Client: The target is a lipocalin-like domain-containing protein from Hymenobacter: MKVLSYASLVLAATLFSACAKQDVAPEQASVVGSWQWQSSFCGWGGASSPATTGTSRQLLIGADGQAKMLENGVLRYTTPYVLSRHTSRLKNQEADFITFTAQQREYMVELNLQTRTLSLADDAYDGCSETYASANL

The starting minibinder is: SEIEDLLKEIQKIVKENKDDDDIQWIAQMLAAVLAPAEEEYEEALKKSKDKKELEKLFDENIISILKNYLNILKSVAKSKEKEKNQ

Predicted structure:
């Protein structure tokens, strides 16, 4: 297996080698990455965005089963997450879900590779949805 | 190069904050994003008829990734430093 130089240079700066296992980075899931909040919409609360709130948010979804939310560059929370697939009440068909376990909050998750967007939505009538864009693939 | 400069800035923050689990985690996440991007580039080179254009796209992608994570690391490190001084 080829060791890639940029990734290796970053890992060399960490304490990774002191605590490292051969397979520390699990296989990349499609939702893994850095996701910049673009907008939210709630049936009762209307739309919001960085422009309307003066707030930027980034959702970091790690391959190790942890996610972190930054708000205006400040780490707001860390939560484990679990992916699952089951029937959606709204769609009446199978859909993908992400559960942020520390918050006990489940969302329908949709990834659009063409637009490089991630959608997190309540599986409920009049619920909320959030759209994120990735600068990374 | 710009990539080398960005990597040096990232490495500095990571080394200066070796006792911060969040910063170490973010650095590991950066590595997990970089590795498959580099692997995809290596595979694409084997098939490409226009290696110069492919290298340009790869460099732009790496720079974008590094800039994004450098900004995240700077912000988190700054926030952590403020907490320590209070």
């Amino acid at each position: 297996m080829k060791v890639l130089s940029y990734a290796s240079l970053v890992l060399a700066a960490t304490l990774f080698s002191a605590c490292a296992k051969q397979d520390v980075a699990p296989e990349q899931a499609s939702v893994v990455g850095s996701w910049q909040w673009q907008s939210s919409f709630c049936g009762w609360g209307g739309a919001s965005s960085p422009a309307t709130t003066g707030t930027s948010r980034q959702l970091l979804i790690g391959a190790d089963g942890q996610a972190k939310m930054l708000e205006n560059g400040v780490l707001r929370y860390t939560t484990p997450y679990v992916l699952s697939r089951h029937t959606s009440r709204l769609k009446n068909q199978e859909a993908d879900f992400i559960t942020f376990t520390a918050q006990q909050r489940e969302y329908m998750v949709e990834l659009n590779l063409q637009t490089r967007t991630l959608s997190l939505a309540d599986d409920a009538y009049d619920g909320c949805s959030e759209t994120y864009a990735s600068a990374n693939l | 190069s710009e990539i080398e400069d960005l990597l040096k800035e990232i490495q500095k923050i990571v080394k200066e904050n070796k006792d911060d689990d969040d910063i170490q985690w973010i650095a590991q996440m950066l590595a997990a994003v970089l590795a498959p991007a580099e692997e995809e580039y290596e595979e694409a080179l084997k098939k490409s008829k226009d290696k110069k254009e492919l290298e340009k796209l790869f460099d732009e992608n790496i720079i974008s990734i590094l800039k994004n994570y450098l900004n995240i690391l700077k912000s988190v490190a700054k926030s952590k430093e403020k907490e320590k001084n209070q």

Consultant: The structures and binding outcomes here are all computational estimates, and none has been measured.

Client: Binder L7 rests on target Y6, and binder M29 on target G33 and L60. Will the target be bound less tightly after L7N and M29K?

Consultant: Yes, far less tightly, by prediction, so the start remains our template. No reliable pose emerges. Both replacements make hydrophobic contacts polar, and either could be responsible.

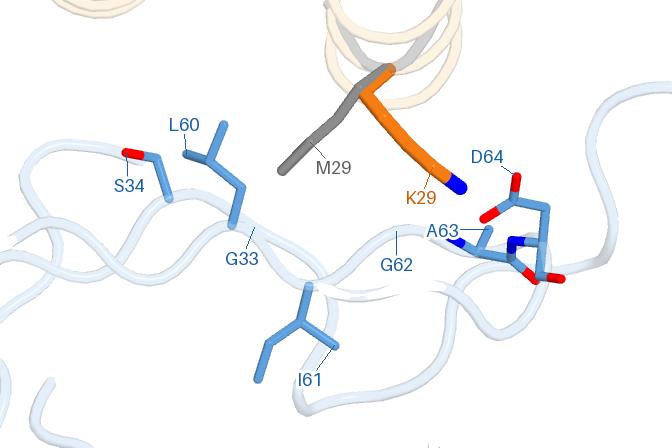
M29K overlaid on the earlier pose near target G33 and L60, with the old side chain gray, the new orange and target residues blue. Dashes in these pictures mark polar contacts in a single prediction; a bond that most other predictions lack is treated as absent in the text.

Client: Binder S64 grazes target A135 and N136, while binder S75 meets target G73. Would S64Y with S75T make a poorer binder?

Consultant: Yes, a much poorer one is predicted. The tyrosine lies against target A135 and the threonine stays on target G73, so the contacts leave the drop unexplained.

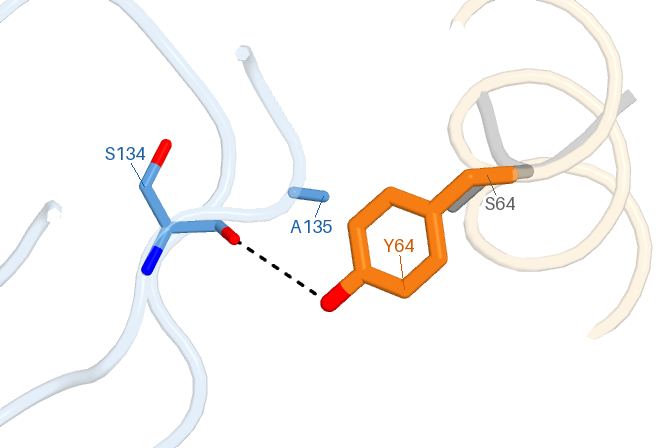
S64Y beside target S134 and A135.

Client: Binder L34 touches target Y6 and A7; binder P36 has no steady partner. Up, down or flat after L34F and P36R?

Consultant: Predicted binding goes up, and this mutant becomes the template. The pose shifts, the phenylalanine meets target S8, and the arginine hydrogen-bonds to the target backbone at A29 and V32. Those bonds may help, as may removing a proline from helix 2, but neither replacement is tested alone.

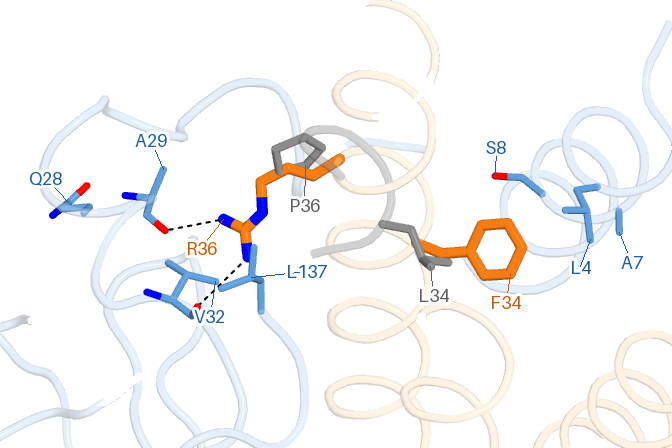
L34F and P36R with target S8, A29 and V32.

Client: Binder I26 brushes target L60, and binder L30 sits on target L11. In your view, is I26K with L30V a gain or a loss?

Consultant: Seemingly a large loss, with no dependable pose predicted. Lysine may put a charge against a hydrophobic patch, while valine is shorter and less suited to a helix.

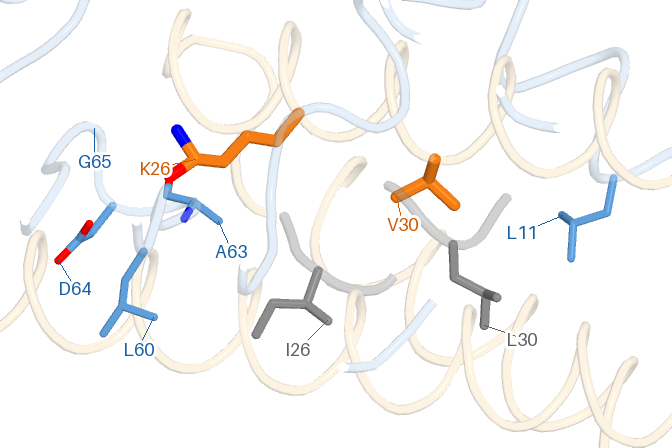
L30V and I26K near target L11 and L60.

Client: Binder W25 covers target L60, G62, D64, Q66 and K68, hydrogen-bonding to that aspartate. Binder D59 has no stable contact. Will W25L and D59Y loosen binding?

Consultant: Yes, greatly, in the prediction, and the pose becomes uncertain. Leucine offers neither tryptophan's broad ring nor its hydrogen bond, which is the likelier cause.

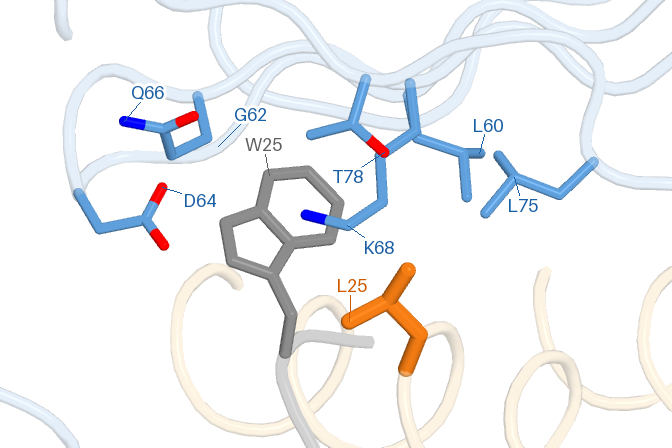
W25L among target L60, D64, Q66 and K68.

Client: Neither I3 nor K15, in the template's first helix, holds a steady contact. Suppose I3D and K15G are present. Is the binder poorer?

Consultant: No, it is predicted to be about as good, and the template stays. In a shifted pose, the aspartate forms a salt bridge with target K2 and a hydrogen bond with target Y6; the glycine skims target A13. Extra contacts here apparently bring no net benefit.

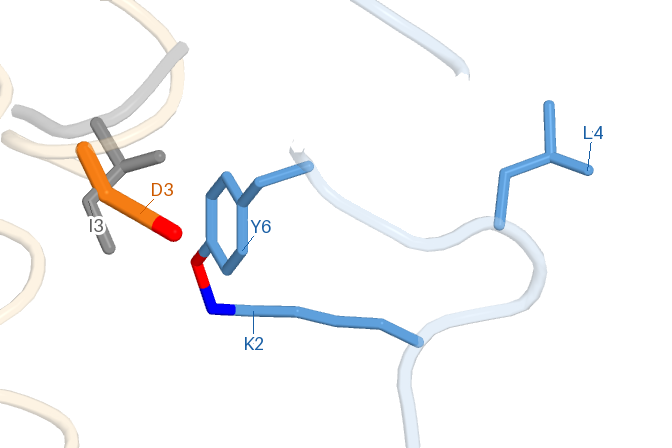
I3D with target K2, L4 and Y6.

Client: Binder L30 leans on target L11, and binder V76 just reaches target L70 and G73. Up, down or flat with L30F and V76Q?

Consultant: Sharply down, as computed. The phenylalanine keeps target L11 and the glutamine makes only glancing contacts, but binder R36 loses its backbone bonds and binder S79 leaves target V74. The bulkier ring may disturb how the helices sit.

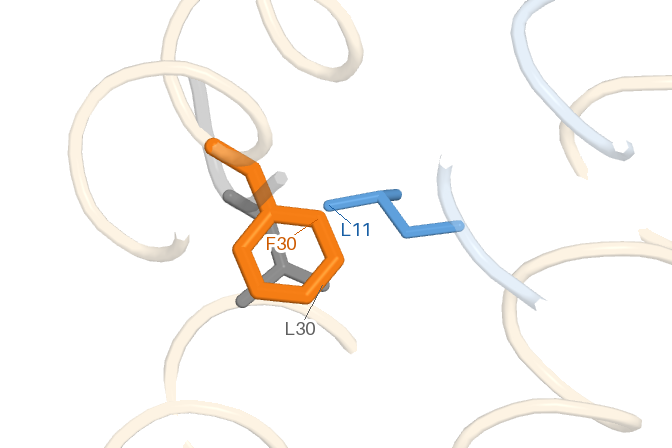
L30F next to target L11.

Client: In helix 3, binder N61 grazes target N136 and binder S79 touches target V74. Is N61R with S79Q a gain or a loss?

Consultant: A predicted gain, so both enter the template. The arginine hydrogen-bonds to the backbone of target L137. The glutamine lies across target V74 and L75, bonding to the latter's backbone. Longer polar side chains plausibly reach groups that the shorter ones cannot.

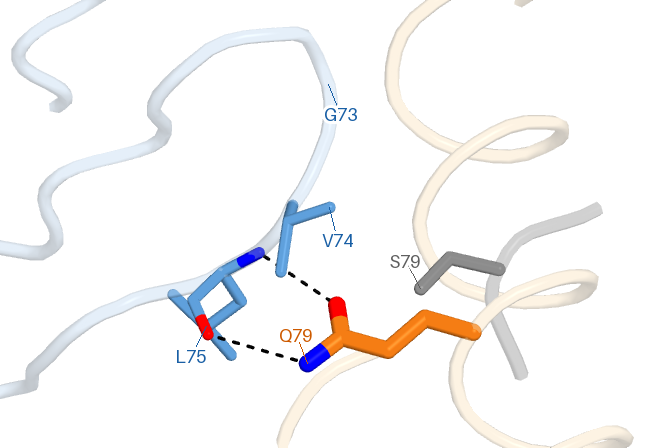
S79Q alongside target G73, V74 and L75.

Client: Binder M29 now contacts target G33, L60 and I61, while binder D59 brushes target Y6. Will the target be held less tightly after M29R and D59E?

Consultant: Yes, far less tightly in the model. The binder adopts a different pose, with the arginine against target S30 and L113 and bonded to the backbone of target V32. The glutamate finds no lasting partner. Together with the earlier lysine, this suggests that a long, positive side chain fits binder position 29 poorly.

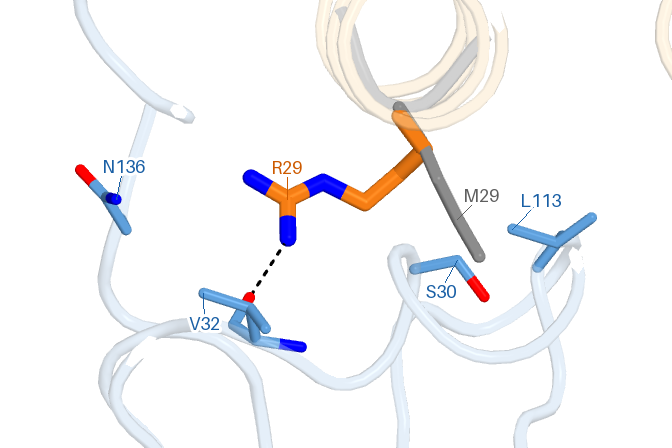
M29R near target S30, V32 and L113, with the old binder overlaid on the new pose.

Client: Binder L7 skims target S8, L9 and A12; binder E38 meets target V3. Would L7Y with E38W make the binder poorer?

Consultant: No, predicted binding is about the same, and neither is kept. The pose shifts, putting the tyrosine on target A12 and F16 and the tryptophan on target Y6 and V10. This N-terminal stretch of the target seems to accept several arrangements.

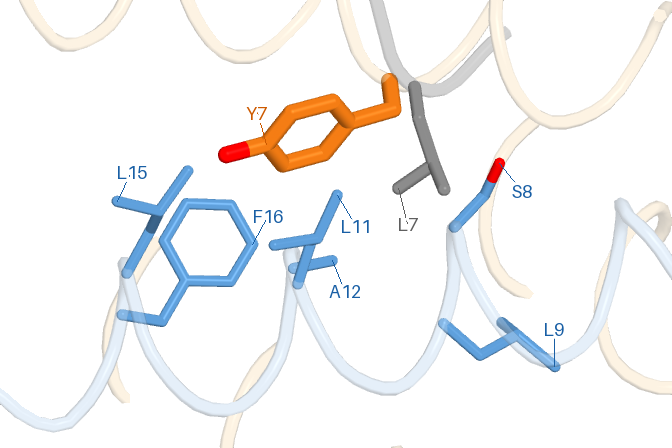
L7Y near target L9, A12 and F16.

Client: Binder A31 touches target F16, and binder A32 target A20. Up, down or flat after A31V and A32Q?

Consultant: Flat, by prediction, leaving the template unchanged. The valine has no steady contact and the glutamine only grazes target A63, while binder N68 gains a hydrogen bond to target N136. The alanine contacts look dispensable.

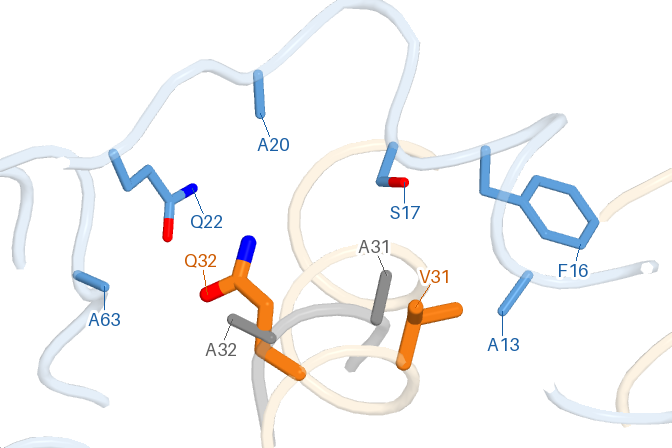
A31V and A32Q with target F16, A20 and A63.

Client: Binder I3 rests on target Y6. Binder D22 forms a salt bridge with target K68 and touches target L75. Do you judge I3W with D22A a gain or a loss?

Consultant: A large predicted loss. The tryptophan covers target V3, L4 and A7, but the alanine scarcely reaches the aspartate's partners. The missing salt bridge probably matters, although binder R61 also ends up near the like-charged target R116.

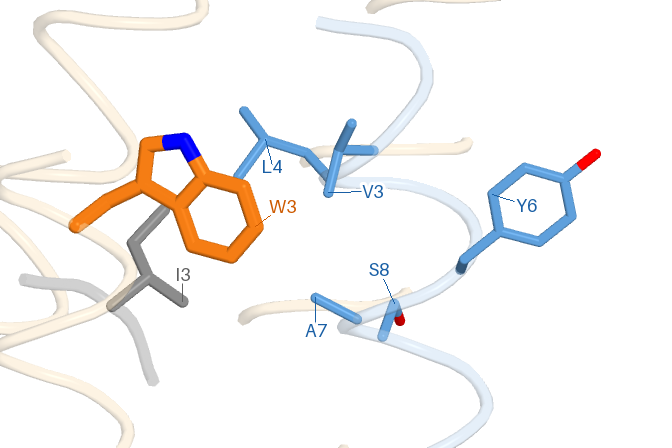
I3W among target V3, L4, Y6 and A7.

Client: Binder Y41 lies on target V3, and binder I72 on target Q58 and L60. Will Y41L and I72P weaken binding?

Consultant: Yes, weaker binding is expected. In a shifted pose, the leucine meets target M1 and the proline only brushes target Q58 and L70. Proline likely sacrifices packing and distorts helix 3.

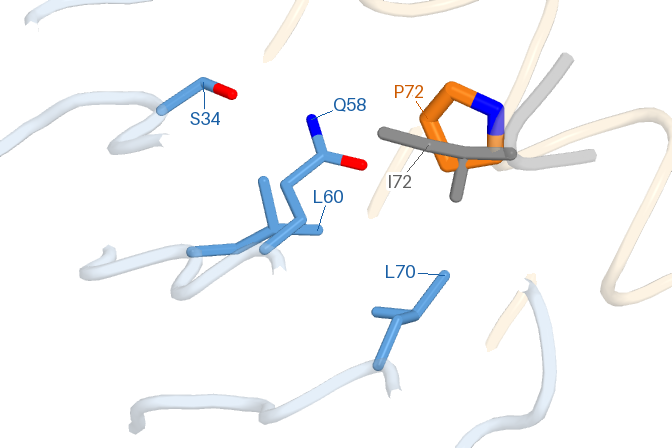
I72P near target Q58, L60 and L70.

Client: In the template, Q28 contacts target A20, and binder F34 target L9. Suppose Q28E and F34I are present. Is this a poorer binder?

Consultant: No, about as good in the model, so the template stands. The pose adjusts, with the glutamate on target F16 and Q22 and the isoleucine on target Y6 and A7. One set of contacts seems to substitute for another.

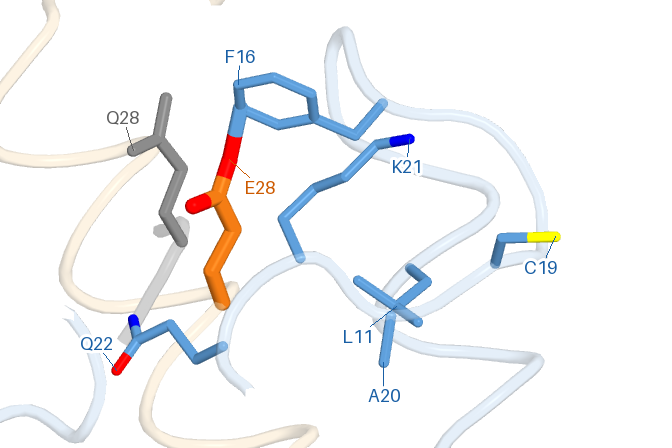
Q28E with target F16, A20 and Q22.

Client: Binder M29 sits against target G33, L60 and I61; binder N71 has no regular partner. Up, down or flat with M29N and N71S?

Consultant: Up, as predicted, and this mutant is the new template. The pose shifts and the new asparagine hydrogen-bonds to the backbone of target I61, while the serine stays unengaged. A compact, neutral, polar group may suit a site where lysine and arginine do not, though N71S could contribute.

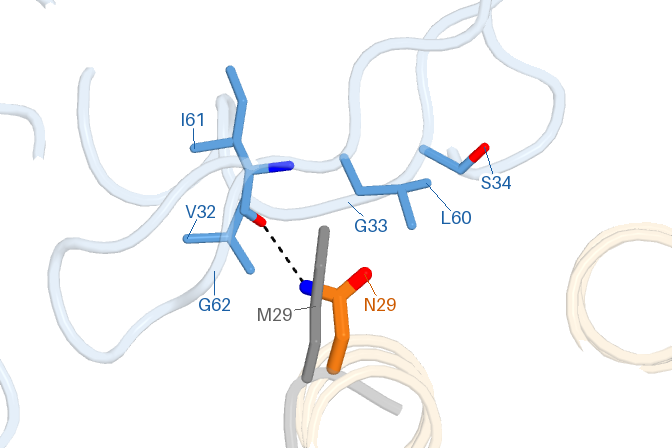
M29N beside target G33, L60 and I61.

Client: Binder D22 still pairs with target K68 and touches target L75, and binder I26 now presses on target L60. Is D22Q with I26V a gain or a loss?

Consultant: Seemingly a loss, going by the prediction. The glutamine keeps both partners, but a hydrogen bond replaces the salt bridge, and the valine hardly reaches target L60. As with D22A, losing the charge may hurt, and so may the thinner packing.

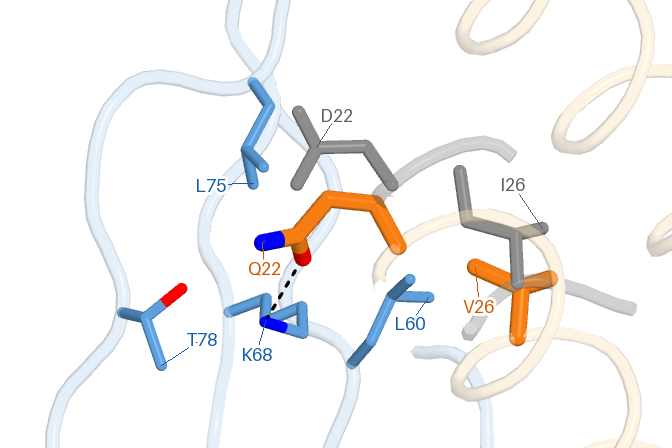
D22Q and I26V with target L60, K68 and L75.

Client: Binder F34 now lies on target S8 and L11, and binder S75 on target G73. Will binding be less tight after F34E and S75G?

Consultant: No, about equally tight as modelled, and neither is adopted. In a shifted pose, the glutamate meets target Y6 and A7, bonding to the latter's backbone, while the glycine skims target G73. Binder position 34 appears not to need a ring.

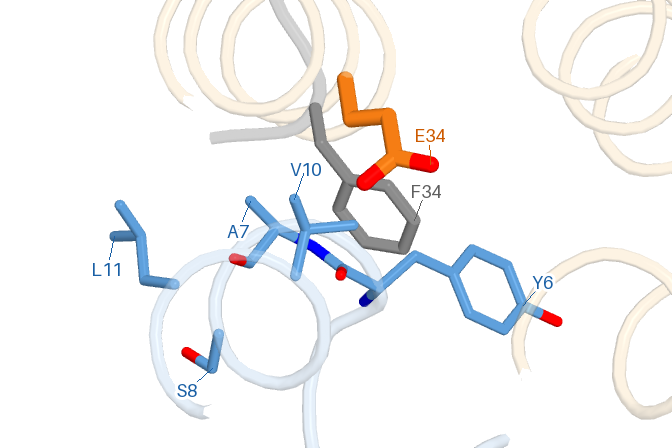
F34E near target Y6, A7, S8 and L11.

Client: Binder Y69 rests on target S34, and binder I72 on target Q58 and L60. Would Y69Q with I72Q leave a poorer binder?

Consultant: Yes, a far poorer one is predicted. Binder Q69 has no steady contact, though binder Q72 hydrogen-bonds to target Q58 and touches target L70. The pose shifts, breaking hydrogen bonds to target I61 and S34. A new polar contact probably cannot repay the lost hydrophobic packing.

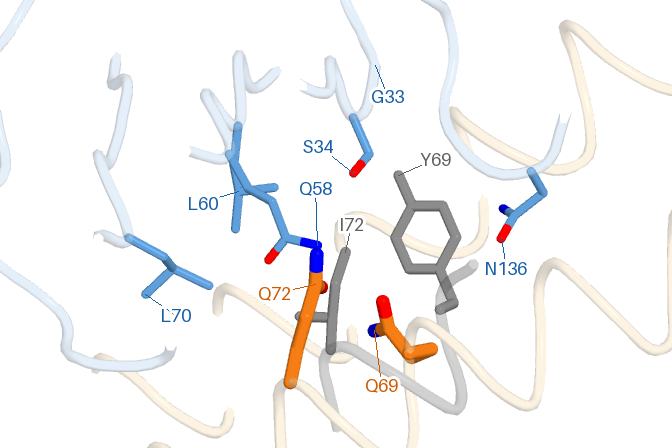
I72Q and Y69Q with target S34, Q58, L60 and L70.

Client: Which design is best overall?

Consultant: The template carrying L34F, P36R, N61R, S79Q, M29N and N71S. Its predicted binding is far better than the start's, and its interface is modelled with confidence: SEIEDLLKEIQKIVKENKDDDDIQWIAQNLAAVFARAEEEYEEALKKSKDKKELEKLFDERIISILKNYLSILKSVAKQKEKEKNQ

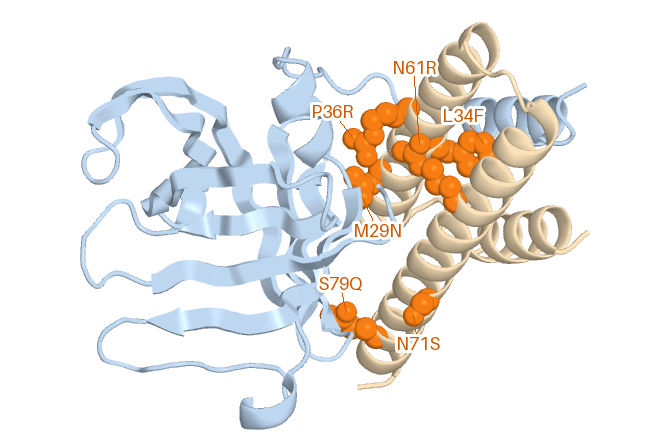
The whole final complex, with the target pale blue, the binder pale orange and side chains that differ from the start as orange spheres.

Client: What does this target want from a binder?

Consultant: The replacements come in pairs, so individual roles are inferred. The predictions favor helices 2 and 3 gripping the strands around target L60. On the binder, that means a broad aromatic at W25, aliphatic side chains at I26 and I72, and a ring at Y69, supported by a negative D22 facing target K68 and a leucine at position 30 on target L11.

They also favor side chains that hydrogen-bond to the target backbone: a short, neutral one at binder N29, and long ones at binder R36, R61 and Q79. Binder positions 28, 31, 32, 34 and 38 seem tolerant, with changeable partners near the target's N-terminus.

They disfavor a long, positive side chain at binder position 29, proline or glutamine at 72, shrinking the tryptophan at 25, and removing the charge at 22.